Editing a minibinder against a Spo0A C-terminal domain protein

The target was the sporulation initiation factor Spo0A C-terminal domain-containing protein from Eubacteriales.

Target sequence: MDAEKYIVTKAMLQLGFTPGYNGFFFLRDAVLTTLRDPETLTLITKLIYAPLAKAYGTTAENIEKSIRKAASAVWNRNGGSEKTIAVLNSEYKYSDARPENRELISLICRFVEQAGETFDTDIRSRV

Starting binder: MTLSELFSEMEDVLAELMMVVEENGDHLSEEIYEKFSELEKEFPEILEEFVEDEDDDDDDDGGYYTREKMEEFIERMRKLIEEVKKESKNN

In silico complex, binder last:
């Protein structure tokens, strides 16, 4: 089992993202790419969307739109955004509006890094 | 076990299921994919019920049915994880 994929998947579920949309997996992989090399986020279309598009057999435009749709589902779902907003507002003050993809990826990365040791311990204690 | 702890367990098991399905994707039967697809569609519905029950509303009827629904969902996921692992081993 890929521990990094597991940790990011669980973090996204905790933030209220749900599987069933390709955008979940695109966002997960975008977060993984950024955790491994934060500089990729500065050129998101070239260094994140385009490689994902190649890996998944689609276009960079579809990657971007799918991530946006997955995020919109969280913000439009009753109560879903509360977890995301609570976590995101712990360090930053911003509106209830859905962040754009680049900011969203960055904030999820921060959430994963802050919770990484706790997730690792929790995984071990549950096995 | 609290309702929040049960929901956290559901998230853990779902994350594991998603990983094993992805790792074995090309080798899984259509029946397993259909079961996984059903679970994926149900999860957001359970999430909405859990969030509604976790609000400071004291509706215990909702909490009771939500707990039972989550426990059943977890069991279905655990069984499917084992089916995926058996299929990958038996190739």
């Amino acid at each position: 089992m890929d521990a990094e994929k597991y940790i990011v998947t669980k973090a996204m579920l905790q933030l209220g993202f749900t599987p069933g949309y390709n955008g979940f997996f695109f966002l997960r992989d975008a977060v993984l790419t950024t955790l491994r090399d934060p500089e990729t986020l500065t050129l998101i279309t070239k260094l994140i969307y385009a490689p994902l598009a190649k890996a998944y057999g689609t276009t960079a435009e579809n990657i971007e739109k799918s991530i946006r749709k997955a995020a919109s589902a969280v913000w439009n779902r009753n109560g879903g955004s509360e977890k995301t907003i609570a976590v995101l507002n712990s360090e930053y003050k911003y509106s209830d509006a859905r962040p754009e993809n680049r900011e969203l990826i960055s904030l999820i990365c921060r959430f994963v890094e802050q919770a990484g040791e706790t997730f690792d311990t929790d995984i071990r204690s549950r096995v | 076990m609290t309702l929040s702890e049960l929901f956290s367990e559901m998230e853990d098991v779902l994350a594991e299921l998603m990983m094993v399905v992805e790792e074995n994707g090309d080798h899984l039967s259509e029946e397993i994919y259909e079961k996984f697809s059903e679970l994926e569609k149900e999860f957001p519905e359970i999430l909405e019920e859990f969030v509604e029950d976790e609000d400071d509303d004291d509706d215990d009827d909702g909490g009771y049915y939500t707990r039972e629904k989550m426990e059943e969902f977890i069991e279905r996921m655990r069984k499917l994880i084992e089916e995926v692992k058996k299929e990958s081993k038996n190739n």

Every structure and outcome here comes from prediction, and none was measured in the laboratory.

The first variant combined E11N, A15S and E23N in the binder's first helix. E11 had rested on target L13 and Q14, A15 on target Y6, T9 and K10, and E23 had only grazed target M1 and D2. The edits were predicted to make the binder much weaker, so the starting design remained the template for further edits. No reliable pose emerged. A hydroxyl may have been unwelcome in the snug site of A15, though any of the edits could have been responsible.

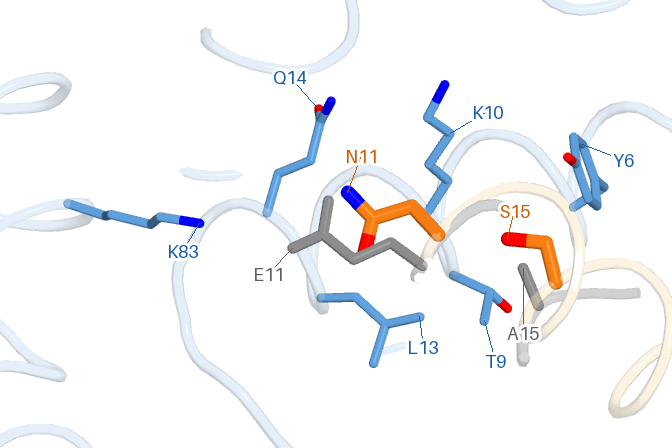
E11N and A15S laid onto the earlier pose near target Y6, T9, K10, L13 and Q14, with old side chains gray, new ones orange and target residues blue. Dashes in these pictures mark polar contacts in a single prediction; a bond that most other predictions lack is treated as absent in the text.

Next came E11R, D12S and E16A. Beside E11, binder D12 had formed a salt bridge with target K10, and E16 had brushed target Y6. With these edits, the binder was expected to hold far more loosely. It had no dependable pose. Removing acids while adding an arginine near target K10 may have made the local charge unfavorable.

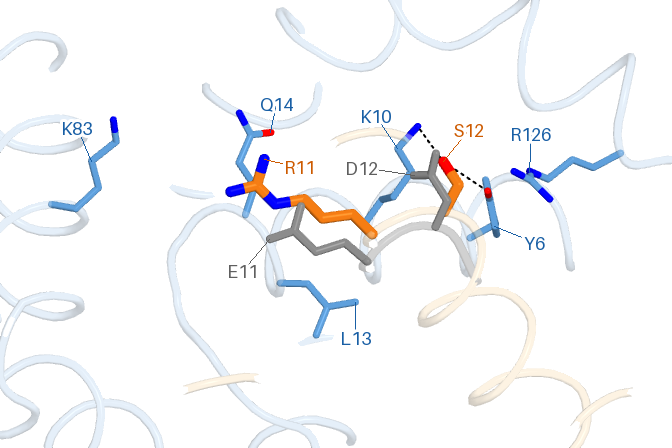
E11R and D12S near target Y6, K10, L13 and Q14.

E9Q, E11P and E40K replaced a glutamate with no lasting contact, the one on target L13 and Q14, and one in the second helix that lay on target P19 and G20. Relative to the template, this variant was predicted to bind better, and it became the new template. P11 kept the same partners, K40 touched only target P19, and binder L47 left target G16. Proline usually strains a helix, but shedding a charge beside target L13 may have outweighed that cost.

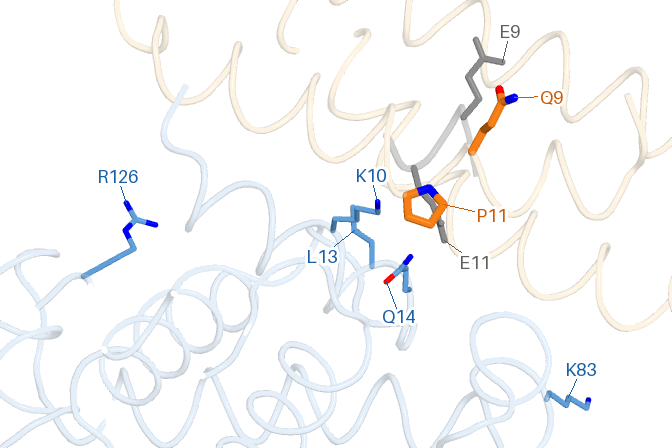
E11P and E9Q near target K10, L13 and Q14.

M19L and F43S altered a hydrophobic residue on each helix. M19 had covered target M1, D2, K5 and Y6, and F43 had lain against target L13 and T18. Predicted affinity fell. L19 kept all those partners but D2, whereas S43 only skimmed target T18, P19 and G20. Losing the ring that covered target L13 seemed the likelier cause.

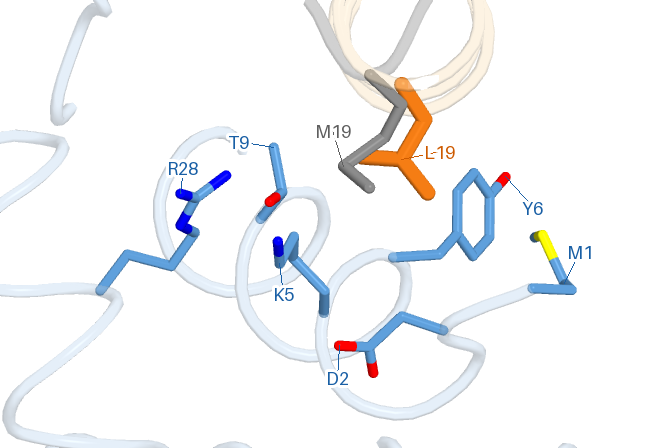
M19L near target M1, D2, K5 and Y6.

F43S was then paired with V51F, at a valine that leaned on target K83. The pair made the modelled binding worse. S43 hydrogen-bonded to the backbone of target G20, F51 lay on target G80 and K83, and binder P44 and L47 picked up target G20 and T18, respectively. With F43S common to both setbacks, the added contacts probably could not replace the phenyl ring at 43.

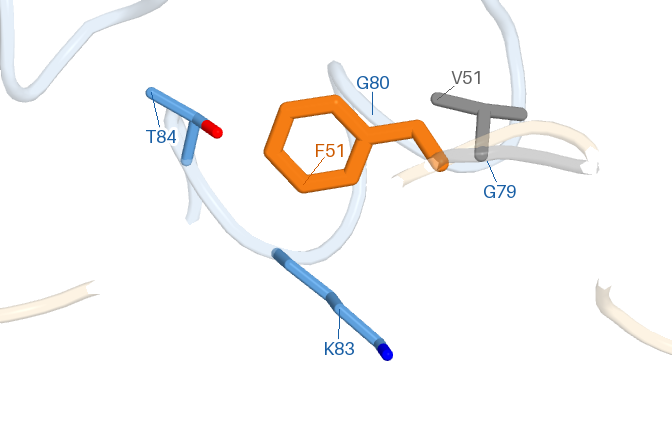
V51F near target G79, G80 and K83, with the old binder laid onto the new pose.

L47G and V51I also changed the second helix, where L47 now sat against target T84 and L88, and V51 against target K83. Once they were in place, computed binding was much looser. I51 still met K83 and binder D12 gained a backbone hydrogen bond to target Y6, but G47 held nothing steadily and binder F43 lost target T18. Glycine probably both removed useful packing and softened the helix.

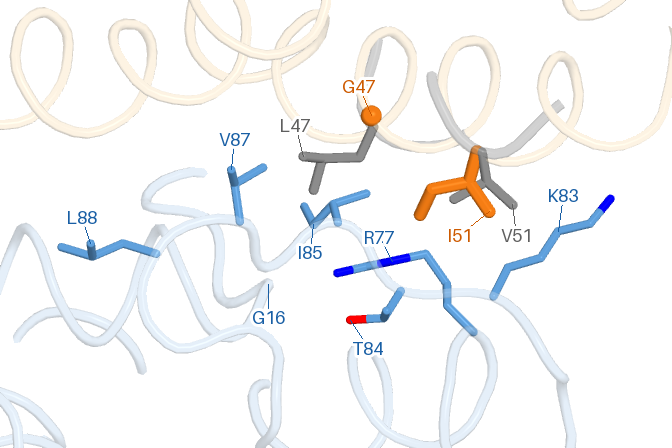
L47G and V51I near target K83, T84 and L88.

Another variant combined P11A, M19L and V51F. P11 had touched target L13 and Q14, M19 the target's N-terminal residues through Y6, and V51 target K83. It was predicted to bind better than the template and took its place. A11 touched the target only lightly, L19 lay on target K5 and Y6, and F51 on target G80 and K83. Binder S8 and D12 gained hydrogen bonds to target Q14 and Y6, respectively, and L47 returned to target G16. Alanine may have allowed a more regular helix, although no edit was isolated. Accepting M19L and V51F here strengthened the earlier case against F43S.

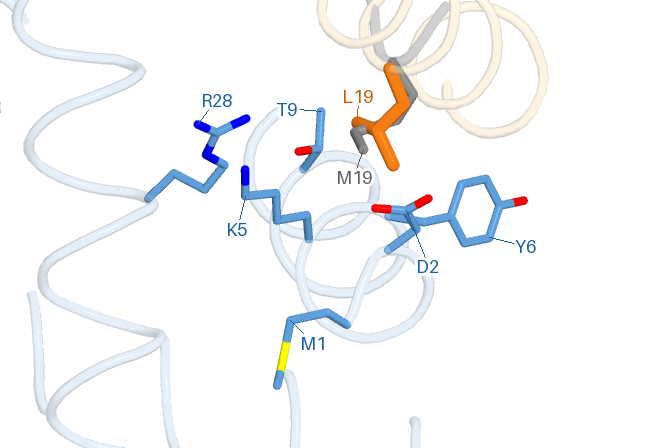
M19L near target M1, K5, Y6 and T9.

A11E, E23L and F50H changed residues that made only glancing contact: A11 with target K10, L13 and Q14, E23 with target D2, and F50 with target K83. Predicted affinity dropped sharply. The binder found no convincing pose. Glutamate had been workable at 11 in the starting design, so its return alone was not an obvious explanation.

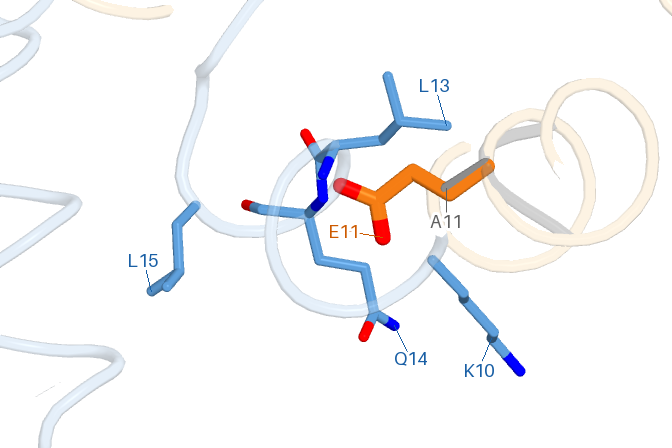
A11E laid onto the earlier pose near target K10, L13 and Q14.

E23Q, F50Y and F51L revisited the light contacts with target D2 and K83, along with the ring lying on target G80 and K83. They made no appreciable difference to predicted binding, and the template was kept. Q23 hydrogen-bonded to target D2, Y50 had no stable partner, and L51 grazed target N78 and V87. Either these edge positions mattered little or gains and losses cancelled.

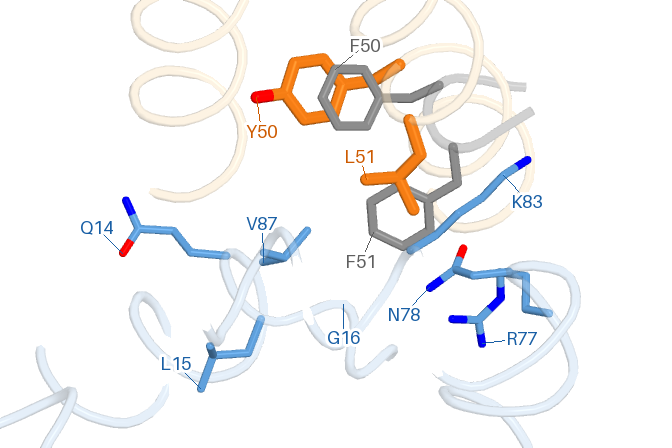
F51L and F50Y near target N78, K83 and V87.

In the variant with A11K, L19F and E54K, the old residues were the small alanine near target K10, the leucine on target K5 and Y6, and a glutamate close to the like charge of target E82. So edited, the binder was expected to bind far more weakly. No pose could be trusted. Lysine near K10 or a rigid ring at 19 may have overwhelmed any relief of the repulsion at 54.

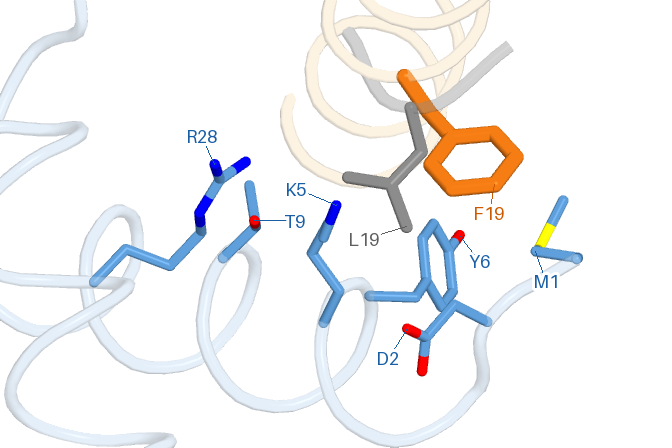
L19F near target K5, Y6 and T9.

M18W, E22R and K40R reached the middle of the interface. M18 had nestled among target T9, L13, P19, F24 and F25, E22 had formed salt bridges with target K5 and R28, and K40 had rested on target P19. Against the template, the variant was predicted to bind much worse. It lacked a credible pose. Tryptophan could have overfilled the pocket, and arginine at 22 would have faced positive charges.

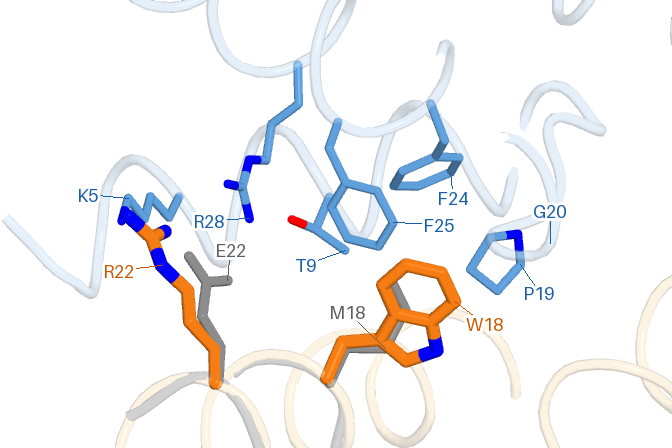
M18W and E22R laid onto the earlier pose near target K5, T9, P19, F24, F25 and R28.

E22A, F50Y and D55E changed the glutamate bridging target K5 and R28, the ring brushing target K83, and an aspartate with no regular partner. Computed affinity went steeply down. None of the new residues made lasting contact, while binder M18 lost target L13 and L19 lost target K5. Since F50Y had appeared in a neutral variant, the missing salt bridges were the most plausible cause.

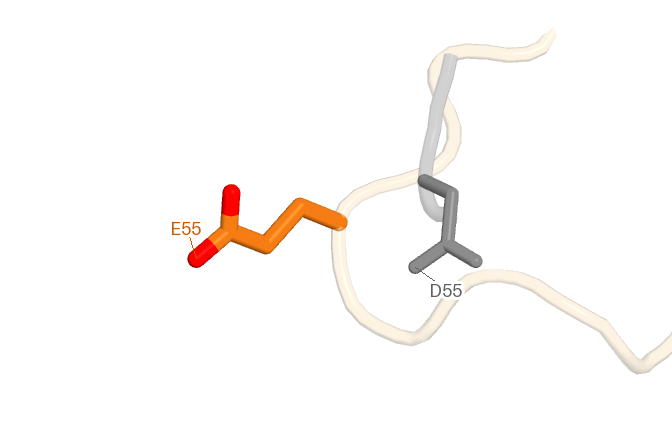
D55E, with the old binder laid onto the new pose and no target residue near enough to draw.

A11S, M18F and P44A involved the light contact near target L13 and Q14, the methionine in the hydrophobic pocket, and a proline on target T18. Together they made the modelled binding far worse. S11 settled against L13 and Q14, but A44 hardly reached T18, and F18 kept target T9, P19 and F24 while losing L13 and F25. A flexible methionine may have followed the pocket's shape better than a flat ring could.

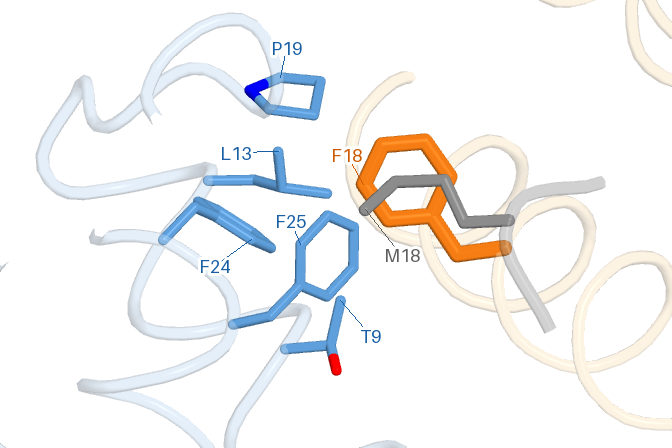
M18F among target T9, L13, P19, F24 and F25.

D12L, E16D and E54R all replaced acids. D12 had bonded to target Y6 and K10, E16 had skimmed target Y6, and E54 had sat near target E82. With the new residues, the binder was predicted to hold more loosely. L12 lay on Y6 and K10 with a backbone hydrogen bond to Y6, D16 still skimmed Y6, and R54 grazed target V87. Binder E48 and D55 gained target N78 and K83, respectively. The salt bridge to K10 was gone, but the contacts did not settle which edit hurt.

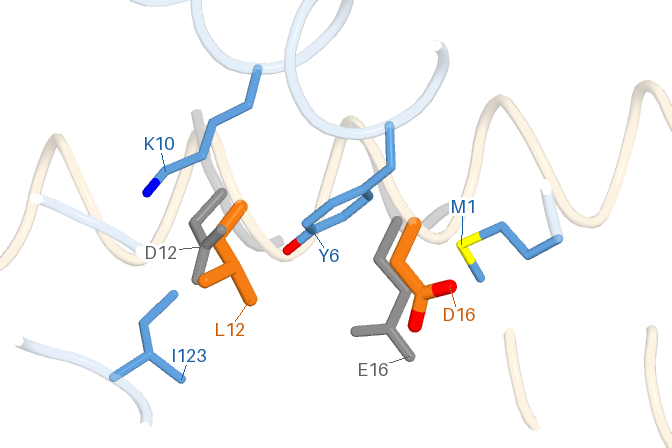
D12L and E16D near target Y6 and K10.

S8T and L19S changed the serine hydrogen-bonded to target Q14 and the leucine on target K5 and Y6. Compared with the template, the pair was expected to bind much worse. T8 lost the hydrogen bond and S19 touched only target M1, whose backbone gained a hydrogen bond from binder E23. Serine was probably too small and polar to cover Y6, and the loss at Q14 may have added to the damage.

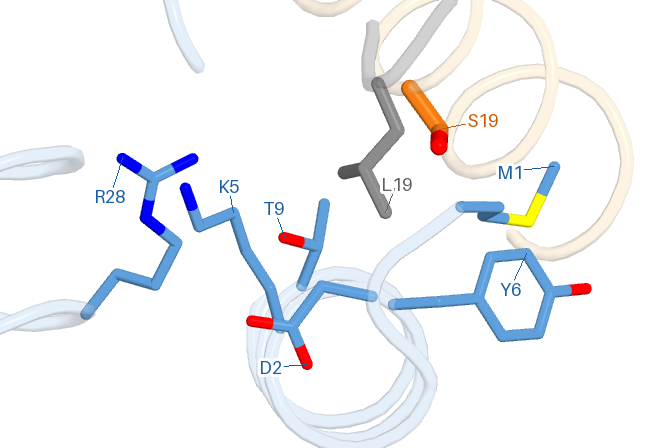
L19S near target M1, K5 and Y6.

L14I and L19I swapped leucines for their isomer, one against target L13 and the other against target K5 and Y6. Predicted affinity fell a long way. Both isoleucines kept those partners, although binder M18 lost target L13. So small a change in contacts hardly explained the result; branching close to the backbone may have disturbed the helix or its fit.

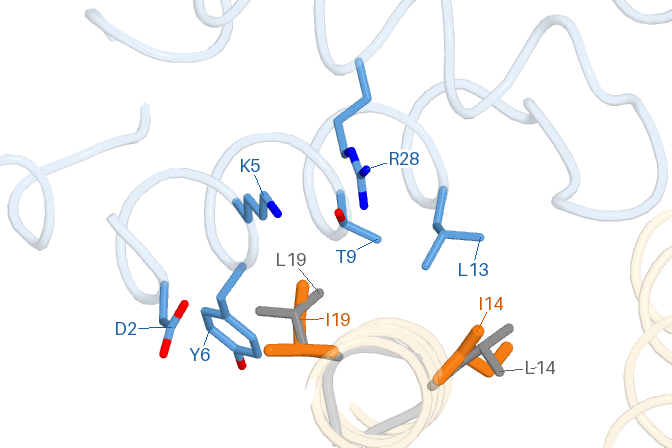
L14I and L19I near target K5, Y6 and L13.

D12G and E52T removed the aspartate bonded to target Y6 and K10 and a glutamate that just reached target N78. They improved predicted binding, and this variant became the template. G12 made a backbone hydrogen bond to Y6, and T52 had no persistent contact. The salt bridge to K10 was therefore dispensable. Glycine may have let the helix approach more closely than aspartate or leucine allowed, but E52T could also have contributed.

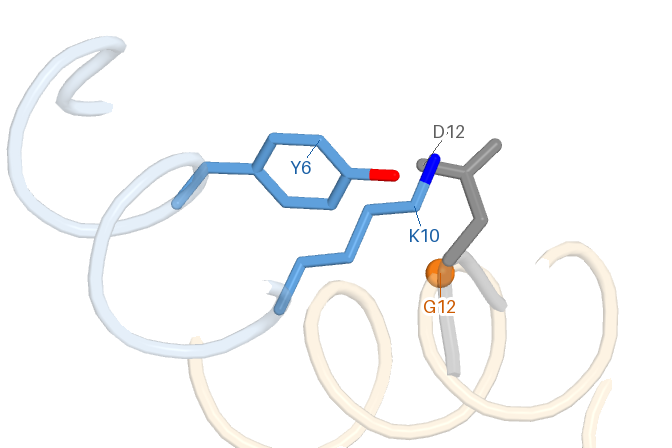
D12G near target Y6 and K10.

E48N, Y64Q and S88A changed a residue lying on target R77 and two in the third helix that made no steady contact. With these in place, the binder was expected to bind about as before, and the template stood. N48 brushed target N78, binder F50 gained a backbone hydrogen bond to target K83, and Q64 and A88 stayed clear. The contact between E48 and R77 appeared replaceable.

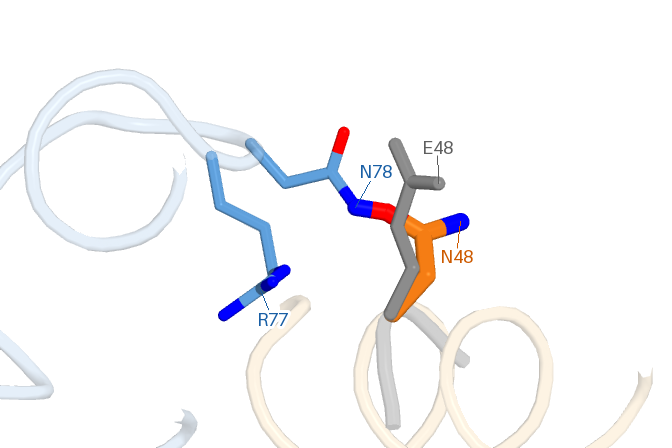
E48N near target R77 and N78.

P44E and S88A paired the proline on target T18 with that same noncontacting serine. Relative to the template, predicted binding was far worse. The binder took a different pose, with E44 forming a salt bridge to target K5 and a hydrogen bond and packing contact with target Y6. As S88A had been part of a neutral variant, P44E was the likely cause, perhaps because a charge suited the T18 site poorly.

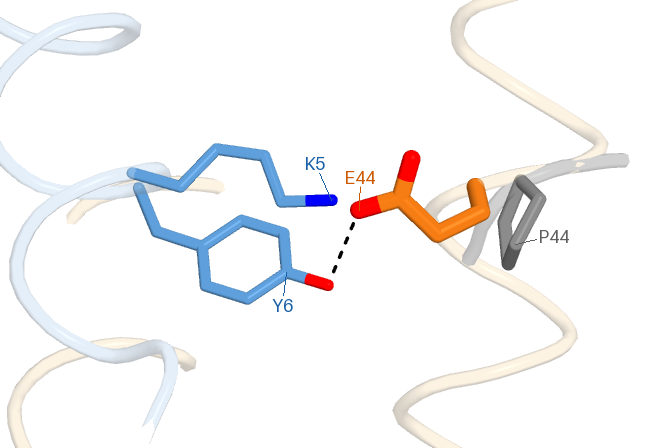
P44E near target K5 and Y6, with the old binder laid onto the new pose.

The best design overall was the D12G and E52T variant, which carried E9Q, E11A, D12G, M19L, E40K, V51F and E52T relative to the start. It was predicted to bind far better than the starting design, with a confidently modelled interface.

Final binder: MTLSELFSQMAGVLAELMLVVEENGDHLSEEIYEKFSELKKEFPEILEEFFTDEDDDDDDDGGYYTREKMEEFIERMRKLIEEVKKESKNN

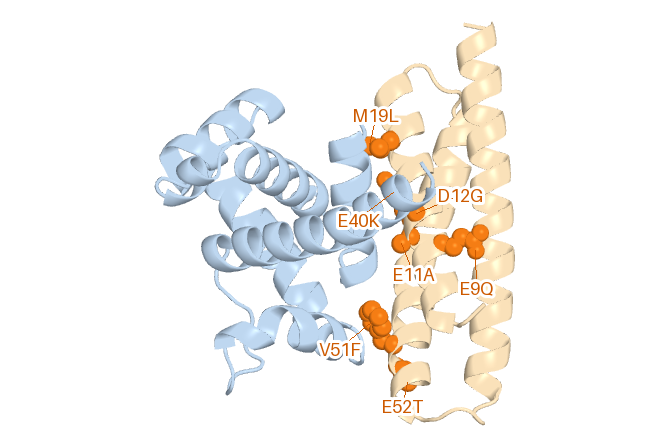
The final complex, with the target pale blue, the binder pale orange and side chains that differ from the start as orange spheres.

The predictions favored a hydrophobic center on the binder's first helix, although edits always came in groups and single-position preferences remain inferences. Binder M18 filled the pocket of target T9, L13, P19, F24 and F25, flanked by L14 on target L13 and by leucine or methionine at 19 on target K5 and Y6. Small residues suited the stretch facing target Y6, T9 and K10, namely A11, G12 and A15. Binder E22 supplied an acid for target K5 and R28, while S8 hydrogen-bonded to target Q14 and F7 lay against it. On the second helix, the preferred residues were nonpolar: F43 on target L13 and T18, P44 on target T18, and L47 on target G16 and R77. Binder positions 23, 48, 50 and 51 looked more forgiving.

The predictions argued against aromatic rings at binder position 18, isoleucine at 14 and 19 together, serine or phenylalanine at 19, a basic residue at 11, and loss of the acid at 22. They also disfavored trimming F43 or L47 and putting an acid at 44. New polar contacts at the edges did not make up for disturbing this core.